The surface this antibody Fv covers is built mostly from β-strands, with an exposed patch of greasy side chains, a loop carrying a leucine and a threonine, and a polar rim. It belongs to Rpp29, a protein subunit of ribonuclease P from Vulcanisaeta, though the sequence here may be just one domain.

Target: MSKPLLFKFIETVNCRNKSLNGVSGIVIDETAKTVKVLTLTGSIKVIIKEDCWFYVNINNCTYLVNGRKLILKGGKGKFLNS

Starting design: VH: QVQLQESGPGLVKPSETLSLTCTVSGFIDKYDVYHWVRQAPGKGLEWLGVIFLKDITFYNTPFTSRLTISVDTSKNQFSLKLSSVTAADTAVYYCARFSTEGSQHWGQGTLVTVSS VL: EIVLTQSPDFQSVTPKEKVTITCRASQSVLSNLHWYQQKPDQSPKLLIKHASTLQSGIPSRFSGSGSGTDFTLTINSLEAEDAATYYCQQFRFEVYTFGQGTKLEIK

Folding the sequences together gives this model.
């Protein structure tokens, strides 16, 4: 129901799979445990939230968040740095 | 085979709005990413901005107040408008399509001169 | 804002020699860096994506390396057709920037 990262700009860092580092773009779909990212280079990537840290851009501010804290619980999403 | 072609006036007066259109030989794909890049004579490449998902845009910082990029899917076109131009805006303007299969398609570029 | 500084600005090179061009970022761009080739009166052409991945159709004499702030484009055995201007481009965050370019000429 709630998709708090949908249409937000994000970037992956410190991923378990190093080939997924630096995935940067707009979230075009979100589940409880994943995001689907469309990059400005045209690639579409599905990222498991708990596998990475994320830079998340909100209102021209960038936050660095452990992806485990982006997992949605009970159908509600909340930003971890409030 | 995707081809892109820039079109628009080659001469624009100072303080007016530069307006260009990029026509895509095919259709505007939902997930393809469309860029505008310019190059002043004898200078390097300068990224202007991007549009995708029909209406999500990001603009290079110096242009955020003057630049508008838009899409008309019914005409297979995306457009650039740059307001309040000066001679510093004289450049070759390129459009580009970055597709989800990893290919890039660039127009051949069109020179726009800002002069009285 | 992330500034990319290329070195050298210009290089005159003998065919079959190895050519190295560097790109330094003012802050880390991770591996979010592309290399482009531009010949006179032509649009840019993608050579290397994500610092080190060769684009389809590009000759294997081209290679890229680096991450973070320091990147290198290498042409292993220069061909006459490689005379061009080369640009690095970063795509970290929402704003792309290009380096100032490196022009290669053939002696």
């Amino acid at each position: 129901m709630s998709k708090p990262l949908l249409f937000k700009f994000i970037e992956t860092v410190n991923c378990r799979n190093k080939s997924l580092n630096g995935v940067s773009g707009i979230v075009i779909d979100e589940t409880a445990k994943t995001v689907k990212v469309l990059t400005l280079t045209g690639s579409i990537k599905v990222i498991i939230k708990e596998d990475c840290w994320f830079y998340v851009n909100i209102n021209n501010c960038t936050y660095l968040v452990n992806g485990r804290k982006l997992i949605l619980k009970g159908g509600k999403g909340k930003f971890l740095n409030s | 085979q995707v081809q892109l072609q820039e079109s628009g006036p080659g001469l624009v007066k100072p303080s007016e709005t530069l307006s260009l259109t990029c026509t895509v030989s095919g259709f505007i794909d939902k997930y393809d990413v469309y860029h505008w890049v310019r190059q002043a004579p004898g200078k390097g490449l300068e990224w202007l901005g991007v549009i995708f998902l029909k209406d999500i845009t990001f603009y290079n910082t110096p242009f955020t107040s003057r630049l508008t990029i838009s899409v008309d899917t019914s005409k297979n076109q995306f457009s650039l408008k740059l307001s309040s131009v000066t001679a510093a805006d004289t450049a070759v303007y390129y459009c580009a399509r970055f597709s989800t299969e990893g290919s890039q398609h660039w127009g051949q570029g069109t020179l726009v001169t800002v002069s009285s | 804002e992330i500034v990319l500084t290329q070195s050298p600005d210009f290089q005159s090179v003998t065919p079959k020699e190895k050519v190295t061009i560097t790109c330094r970022a003012s802050q880390s761009v991770l591996s979010n860096l592309h290399w482009y080739q531009q010949k006179p009166d032509q649009s840019p052409k993608l050579l290397i994506k994500h610092a080190s991945t060769l684009q389809s159709g590009i000759p294997s004499r081209f290679s890229g390396s680096g991450s973070g702030t320091d990147f290198t484009l290498t042409i292993n055995s220069l061909e006459a057709e490689d005379a061009a201007t080369y640009y690095c481009q970063q795509f970290r965050f929402e704003v792309y920037t290009f380096g100032q370019g490196t022009k290669l000429e053939i002696k």

All structures and binding effects here are computed, and none has been measured. Numbering is sequential along each chain. Antibody residues carry the label VH or VL, and unlabelled residues are the target's. Each step makes one change to the incumbent, the best design so far.

What happens with phenylalanine in place of VH His35, a CDR-H1 residue that hydrogen-bonds to the backbone of Leu40?

Prediction: The change is expected to hurt, and the starting design remains the incumbent. The variant cannot be placed reliably on the target, so its contacts are unknown. Phenylalanine cannot make histidine's hydrogen bond, which may be the trouble.

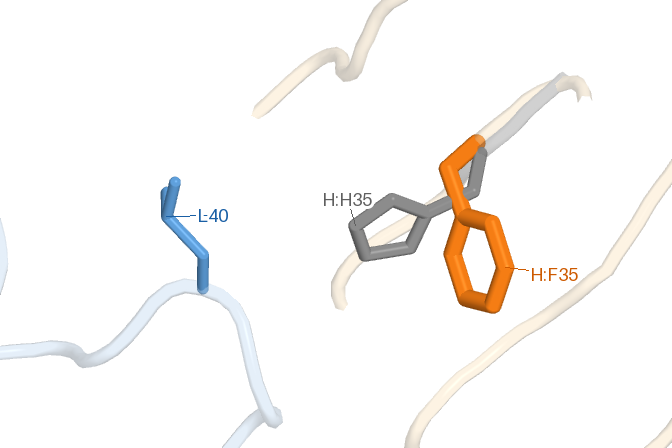
Phenylalanine (new side chain, orange) in place of VH His35 (old, gray) near target Leu40 (blue), with the variant laid onto the earlier design's pose. These views use one predicted model apiece and draw its polar contacts as dashes; the text counts only contacts that most of the models share.

In CDR-H3, VH Phe98 rests against Thr41. How does histidine fare in its place?

Prediction: It is predicted to be tolerated, but the incumbent stays. The smaller, more polar ring still meets Thr41, whose side chain is itself partly polar.

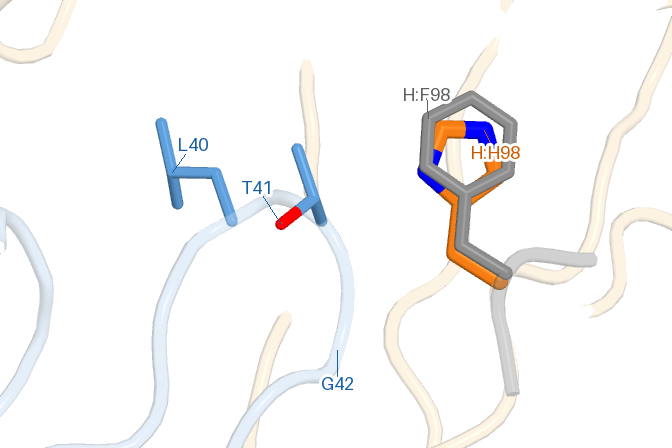
Histidine in place of VH Phe98, with Leu40, Thr41 and Gly42.

What about tyrosine in place of VH Phe98, adding a hydroxyl to the ring beside Thr41?

Prediction: Predicted affinity is about the same, so phenylalanine is retained. Tyrosine also lies against Thr41, suggesting that this contact accepts rings of differing polarity.

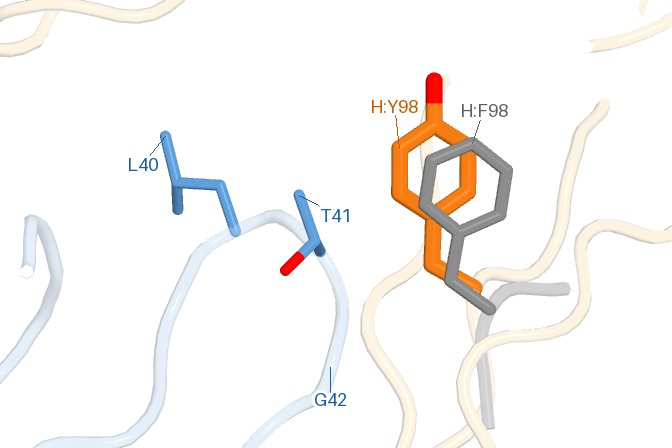
Tyrosine in place of VH Phe98, with Leu40, Thr41 and Gly42.

VL Phe93, in CDR-L3, only grazes Phe9, Glu11, Ser24 and Leu40. What does glycine do in its place?

Prediction: Predicted affinity is higher, and this variant becomes the incumbent. Glycine has equally faint contact with the same residues, so the contacts do not explain the gain. Shedding a bulky, little-used ring, or freeing the backbone, may let the loop settle more comfortably.

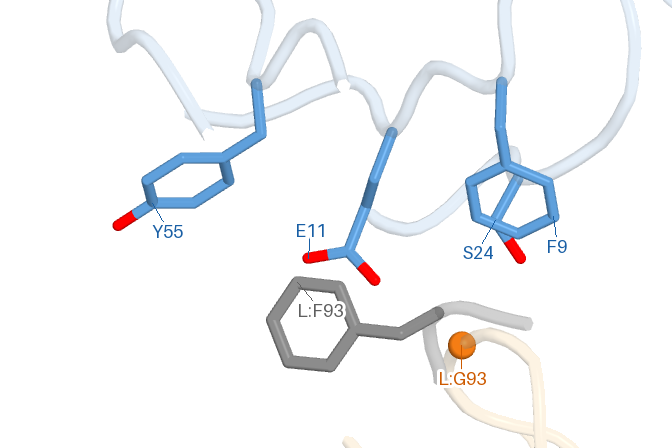
Glycine in place of VL Phe93, with Phe9, Glu11, Ser24 and Tyr55.

How does the design respond to serine in place of VL Asn32, which hydrogen-bonds from CDR-L1 to the backbone of Gly22?

Prediction: Serine is predicted to be damaging and is dropped. It merely brushes Gly22, probably because it is too short to keep the bond. VL Tyr96 gains a hydrogen bond to the Leu40 backbone, but that apparently does not compensate.

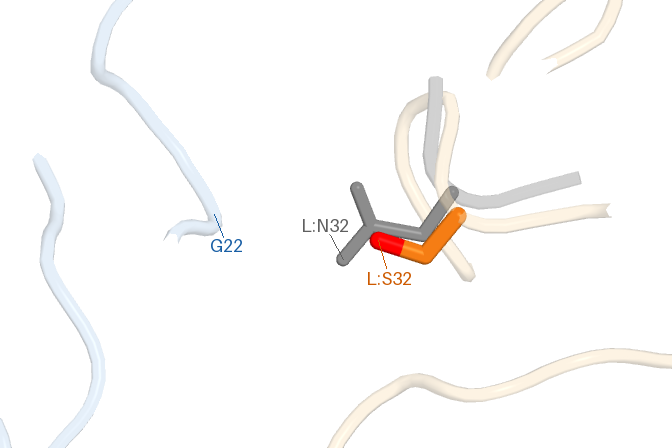
Serine in place of VL Asn32, beside Gly22.

VH Thr100 of CDR-H3 leans on Ile44. What follows from serine in its place?

Prediction: Little difference is expected, and threonine stays. Serine still reaches Ile44, so threonine's extra methyl group seems dispensable.

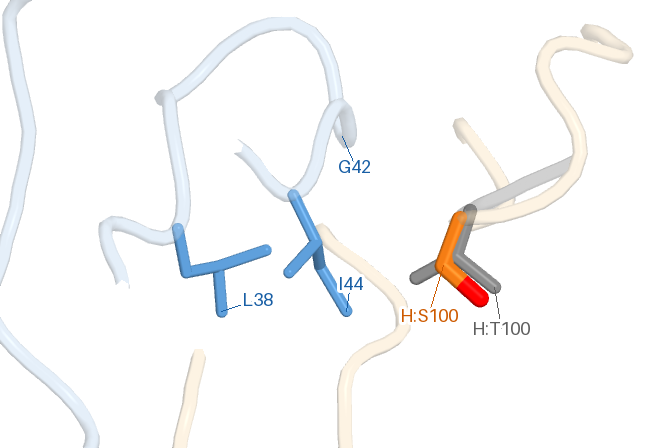
Serine in place of VH Thr100, with Leu38, Gly42 and Ile44.

What is the effect of leucine in place of VH Phe58, the CDR-H2 ring that covers Phe9, Ile26 and Leu40?

Prediction: Leucine is predicted to be tolerated, without displacing the incumbent. It keeps Phe9 and Leu40 but lets go of Ile26. Elsewhere, VH His35 gains packing against Leu40, VH Phe52 meets Thr39, and VL Tyr96 bonds to the Leu40 backbone, while VH Leu53 loses its packing with Leu38 and VL Tyr96 its packing with Thr41. These shifts may roughly cancel.

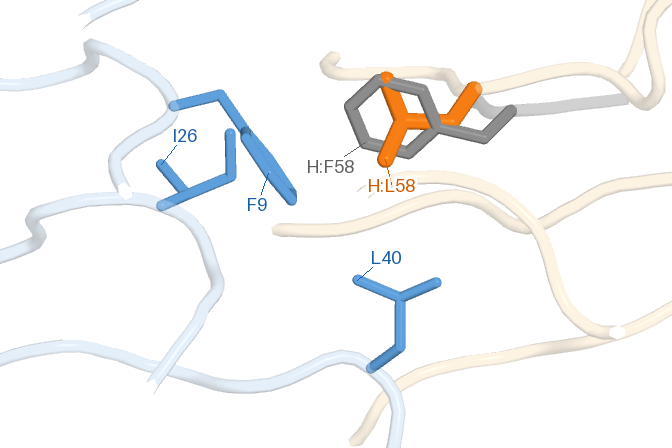
Leucine in place of VH Phe58, with Phe9, Ile26 and Leu40.

VL Gly93 lies just within reach of Phe9, Glu11, Ser24 and Leu40. What if leucine takes its place?

Prediction: Predicted affinity is lower, so glycine is kept. Leucine makes only glancing contact with Phe9 and Glu11. Both phenylalanine and leucine trail glycine here, which suggests that this part of the loop benefits from small size or backbone flexibility.

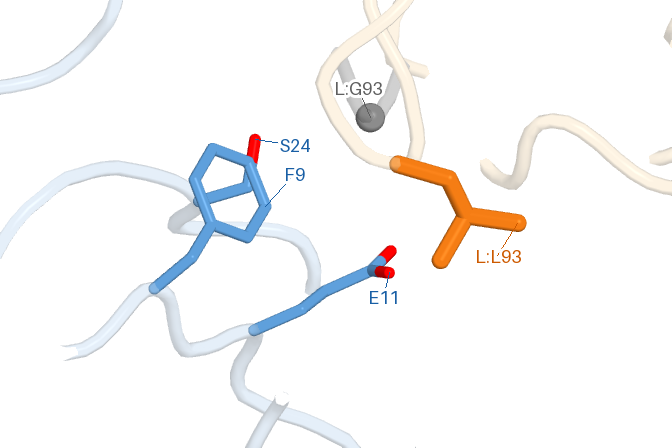
Leucine in place of VL Gly93, with Phe9, Glu11 and Ser24.

Also in CDR-L3, VL Phe91 presses against Thr41. How does valine do in its place?

Prediction: The change is expected to help, and it joins VL Gly93 in a new incumbent. Valine maintains the Thr41 contact, although VL Tyr96 loses its hydrogen bond to that residue's backbone. The contacts offer no clear reason for the gain. Perhaps a compact side chain fits beside the target loop with less crowding.

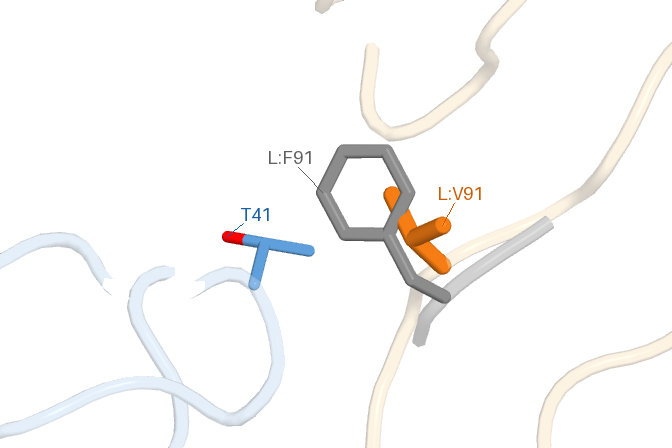
Valine in place of VL Phe91, beside Thr41.

What comes of leucine in place of VH Phe52, which sits in CDR-H2 against Ile26, Leu38 and Leu40?

Prediction: Leucine is predicted to be advantageous and is carried forward into the incumbent. It touches the same residues, so the difference may lie in shape: a branched, flexible side chain could nest among these aliphatic groups better than a flat ring.

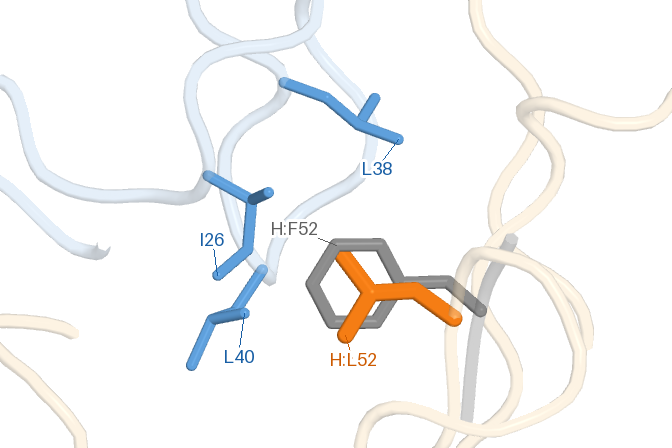
Leucine in place of VH Phe52, with Ile26, Leu38 and Leu40.

What about tyrosine in place of VL Asn32, the hydrogen-bond partner of the Gly22 backbone?

Prediction: Predicted affinity hardly moves, and asparagine stays. Tyrosine bonds to the backbone of Asn21 and Val23 instead, and lies against Asn21 and Gly22. Taken with the serine result, this suggests that bonding to this stretch of backbone matters more than the exact partner.

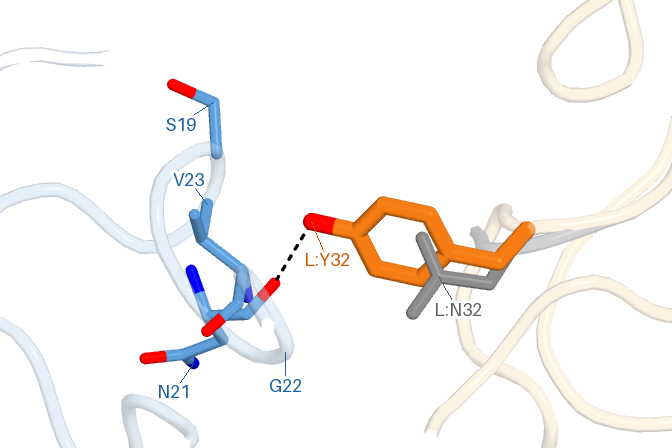
Tyrosine in place of VL Asn32, with Ser19, Asn21, Gly22 and Val23.

VL Arg92 of CDR-L3 lies along Glu11 and forms a salt bridge with it. What happens with lysine in its place?

Prediction: The change is expected to be neutral, leaving arginine in the incumbent. Lysine gives up the packing but keeps the salt bridge, so the charge pairing is plausibly the useful part.

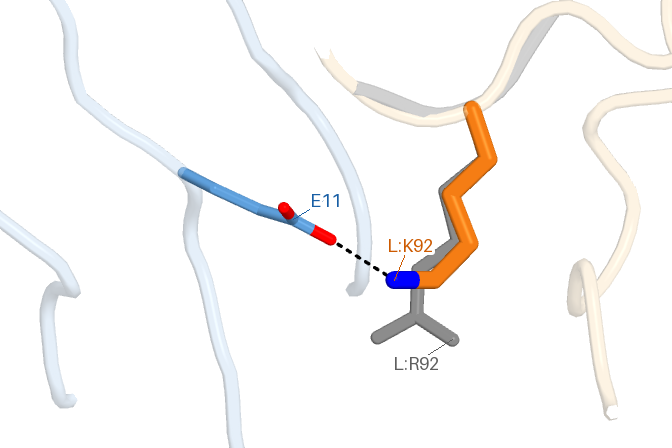
Lysine in place of VL Arg92, beside Glu11.

How does histidine fare in place of VL Tyr96, the CDR-L3 residue now resting on Leu40 and Thr41?

Prediction: It is predicted to be tolerated, though it is not adopted. Histidine holds on to Leu40 alone. Losing Thr41 may cost little because VH Phe98 and VL Val91 also cover it.

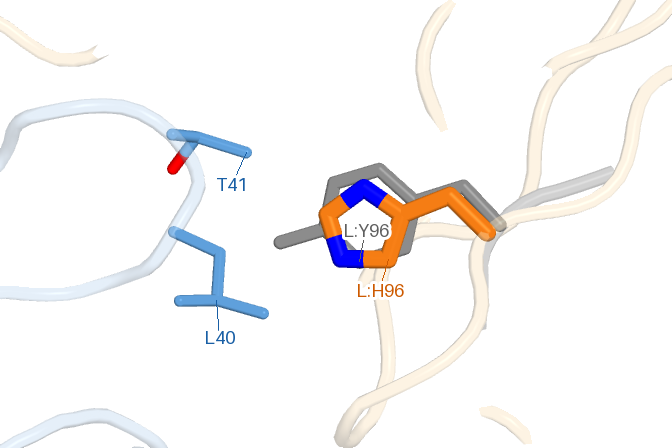
Histidine in place of VL Tyr96, with Leu40 and Thr41.

In CDR-L2, VL His50 just skims Thr41. What does threonine do in its place?

Prediction: Predicted affinity is essentially unchanged, as is the incumbent. Threonine makes no consistent contact with the target, and there was probably little to lose.

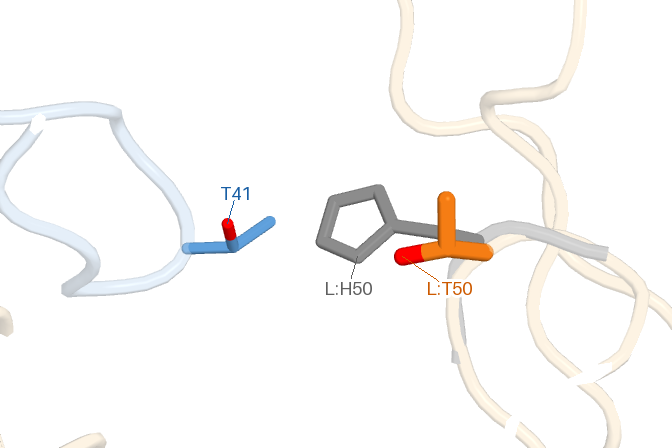
Threonine in place of VL His50, near Thr41.

VL Glu94 of CDR-L3 touches Phe9 and hydrogen-bonds to Asn57. What follows from lysine in its place, reversing the charge?

Prediction: The reversal is expected neither to help nor to hurt, so glutamate remains. Lysine preserves both interactions. Neither partner is charged, so a long side chain with a polar tip may be enough.

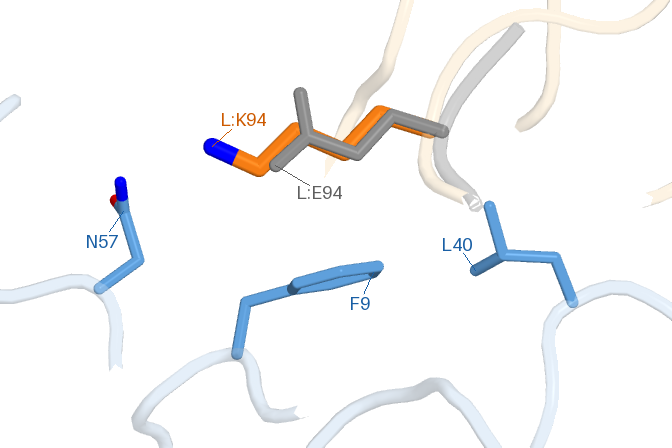
Lysine in place of VL Glu94, with Phe9, Leu40 and Asn57.

What is the effect of arginine in place of VH Ser99, a CDR-H3 residue in marginal contact with Gly42?

Prediction: Arginine is predicted to be tolerated, and the incumbent keeps serine. Despite its length, arginine engages Gly42 just as faintly, so its extra atoms probably lie outside the interface.

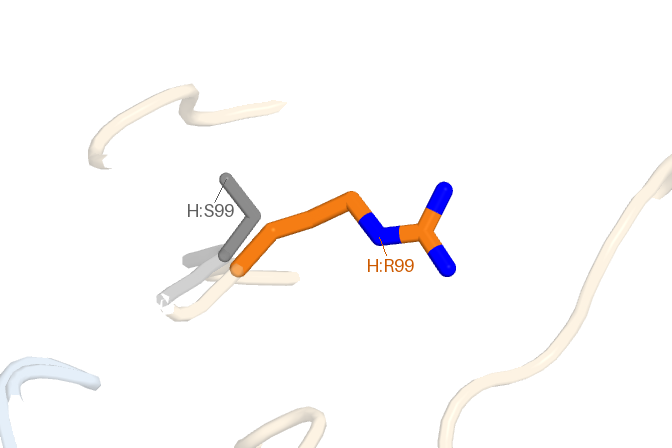
Arginine in place of VH Ser99, with no target residue close enough to be drawn.

VH Tyr31 of CDR-H1 spreads over Ile28, Leu38 and Ile44. How does leucine do in its place?

Prediction: Predicted affinity is about level, and tyrosine is retained. Leucine only brushes those residues, and the contacts do not explain why the looser fit costs so little.

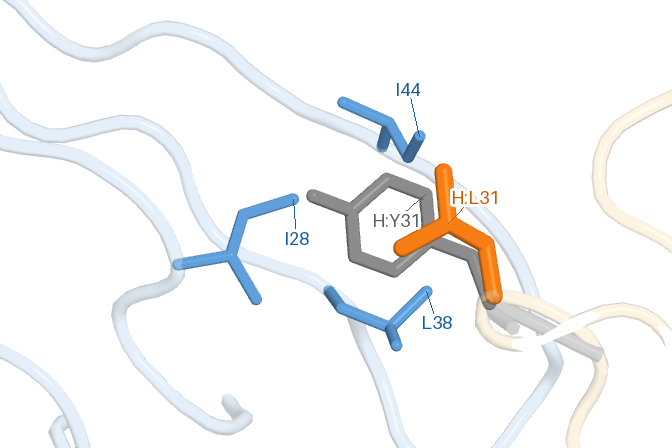
Leucine in place of VH Tyr31, with Ile28, Leu38 and Ile44.

The best design of the series has leucine in place of VH Phe52, valine in place of VL Phe91 and glycine in place of VL Phe93. Its predicted binding is far better than that of the starting design, and its interface is modelled with confidence.

Final design: VH: QVQLQESGPGLVKPSETLSLTCTVSGFIDKYDVYHWVRQAPGKGLEWLGVILLKDITFYNTPFTSRLTISVDTSKNQFSLKLSSVTAADTAVYYCARFSTEGSQHWGQGTLVTVSS VL: EIVLTQSPDFQSVTPKEKVTITCRASQSVLSNLHWYQQKPDQSPKLLIKHASTLQSGIPSRFSGSGSGTDFTLTINSLEAEDAATYYCQQVRGEVYTFGQGTKLEIK

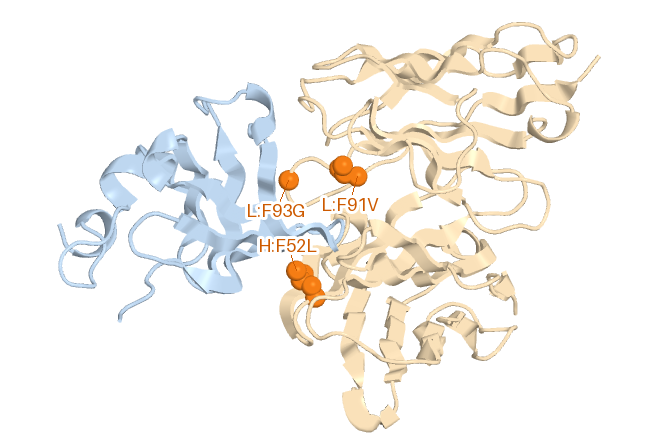
The final complex, with the target pale blue, the antibody pale orange and the side chains that differ from the start as orange spheres.

What does Rpp29 want from a binder? The predictions favor hydrophobic cover for the patch formed by Phe7, Phe9, Ile26, Ile28, Leu38, Leu40 and Ile44. In the final design this comes largely from VH Tyr31, VH Val33, VH Leu52, VH Leu53, VH Ile56 and VH Phe58, while VH Phe98, VL Val91 and VL Tyr96 surround Thr41. Bigger is not necessarily better: leucine at VH 52 and valine at VL 91 are both preferred to phenylalanine. At VL 93 the predictions favor glycine, whose backbone hydrogen-bonds to Ser24 in the final model.

They also favor side chains that can hydrogen-bond to the target's backbone: histidine at VH 35 for Leu40, and asparagine or tyrosine at VL 32 for the stretch around Gly22. Either arginine or lysine at VL 92 can pair with Glu11, and VH 31, 58, 98, 99 and 100 and VL 50, 94 and 96 accept the alternatives tried. The changes to avoid, by these predictions, are a nonpolar ring at VH 35, a side chain too short to reach the target backbone at VL 32, and hydrophobic bulk at VL 93.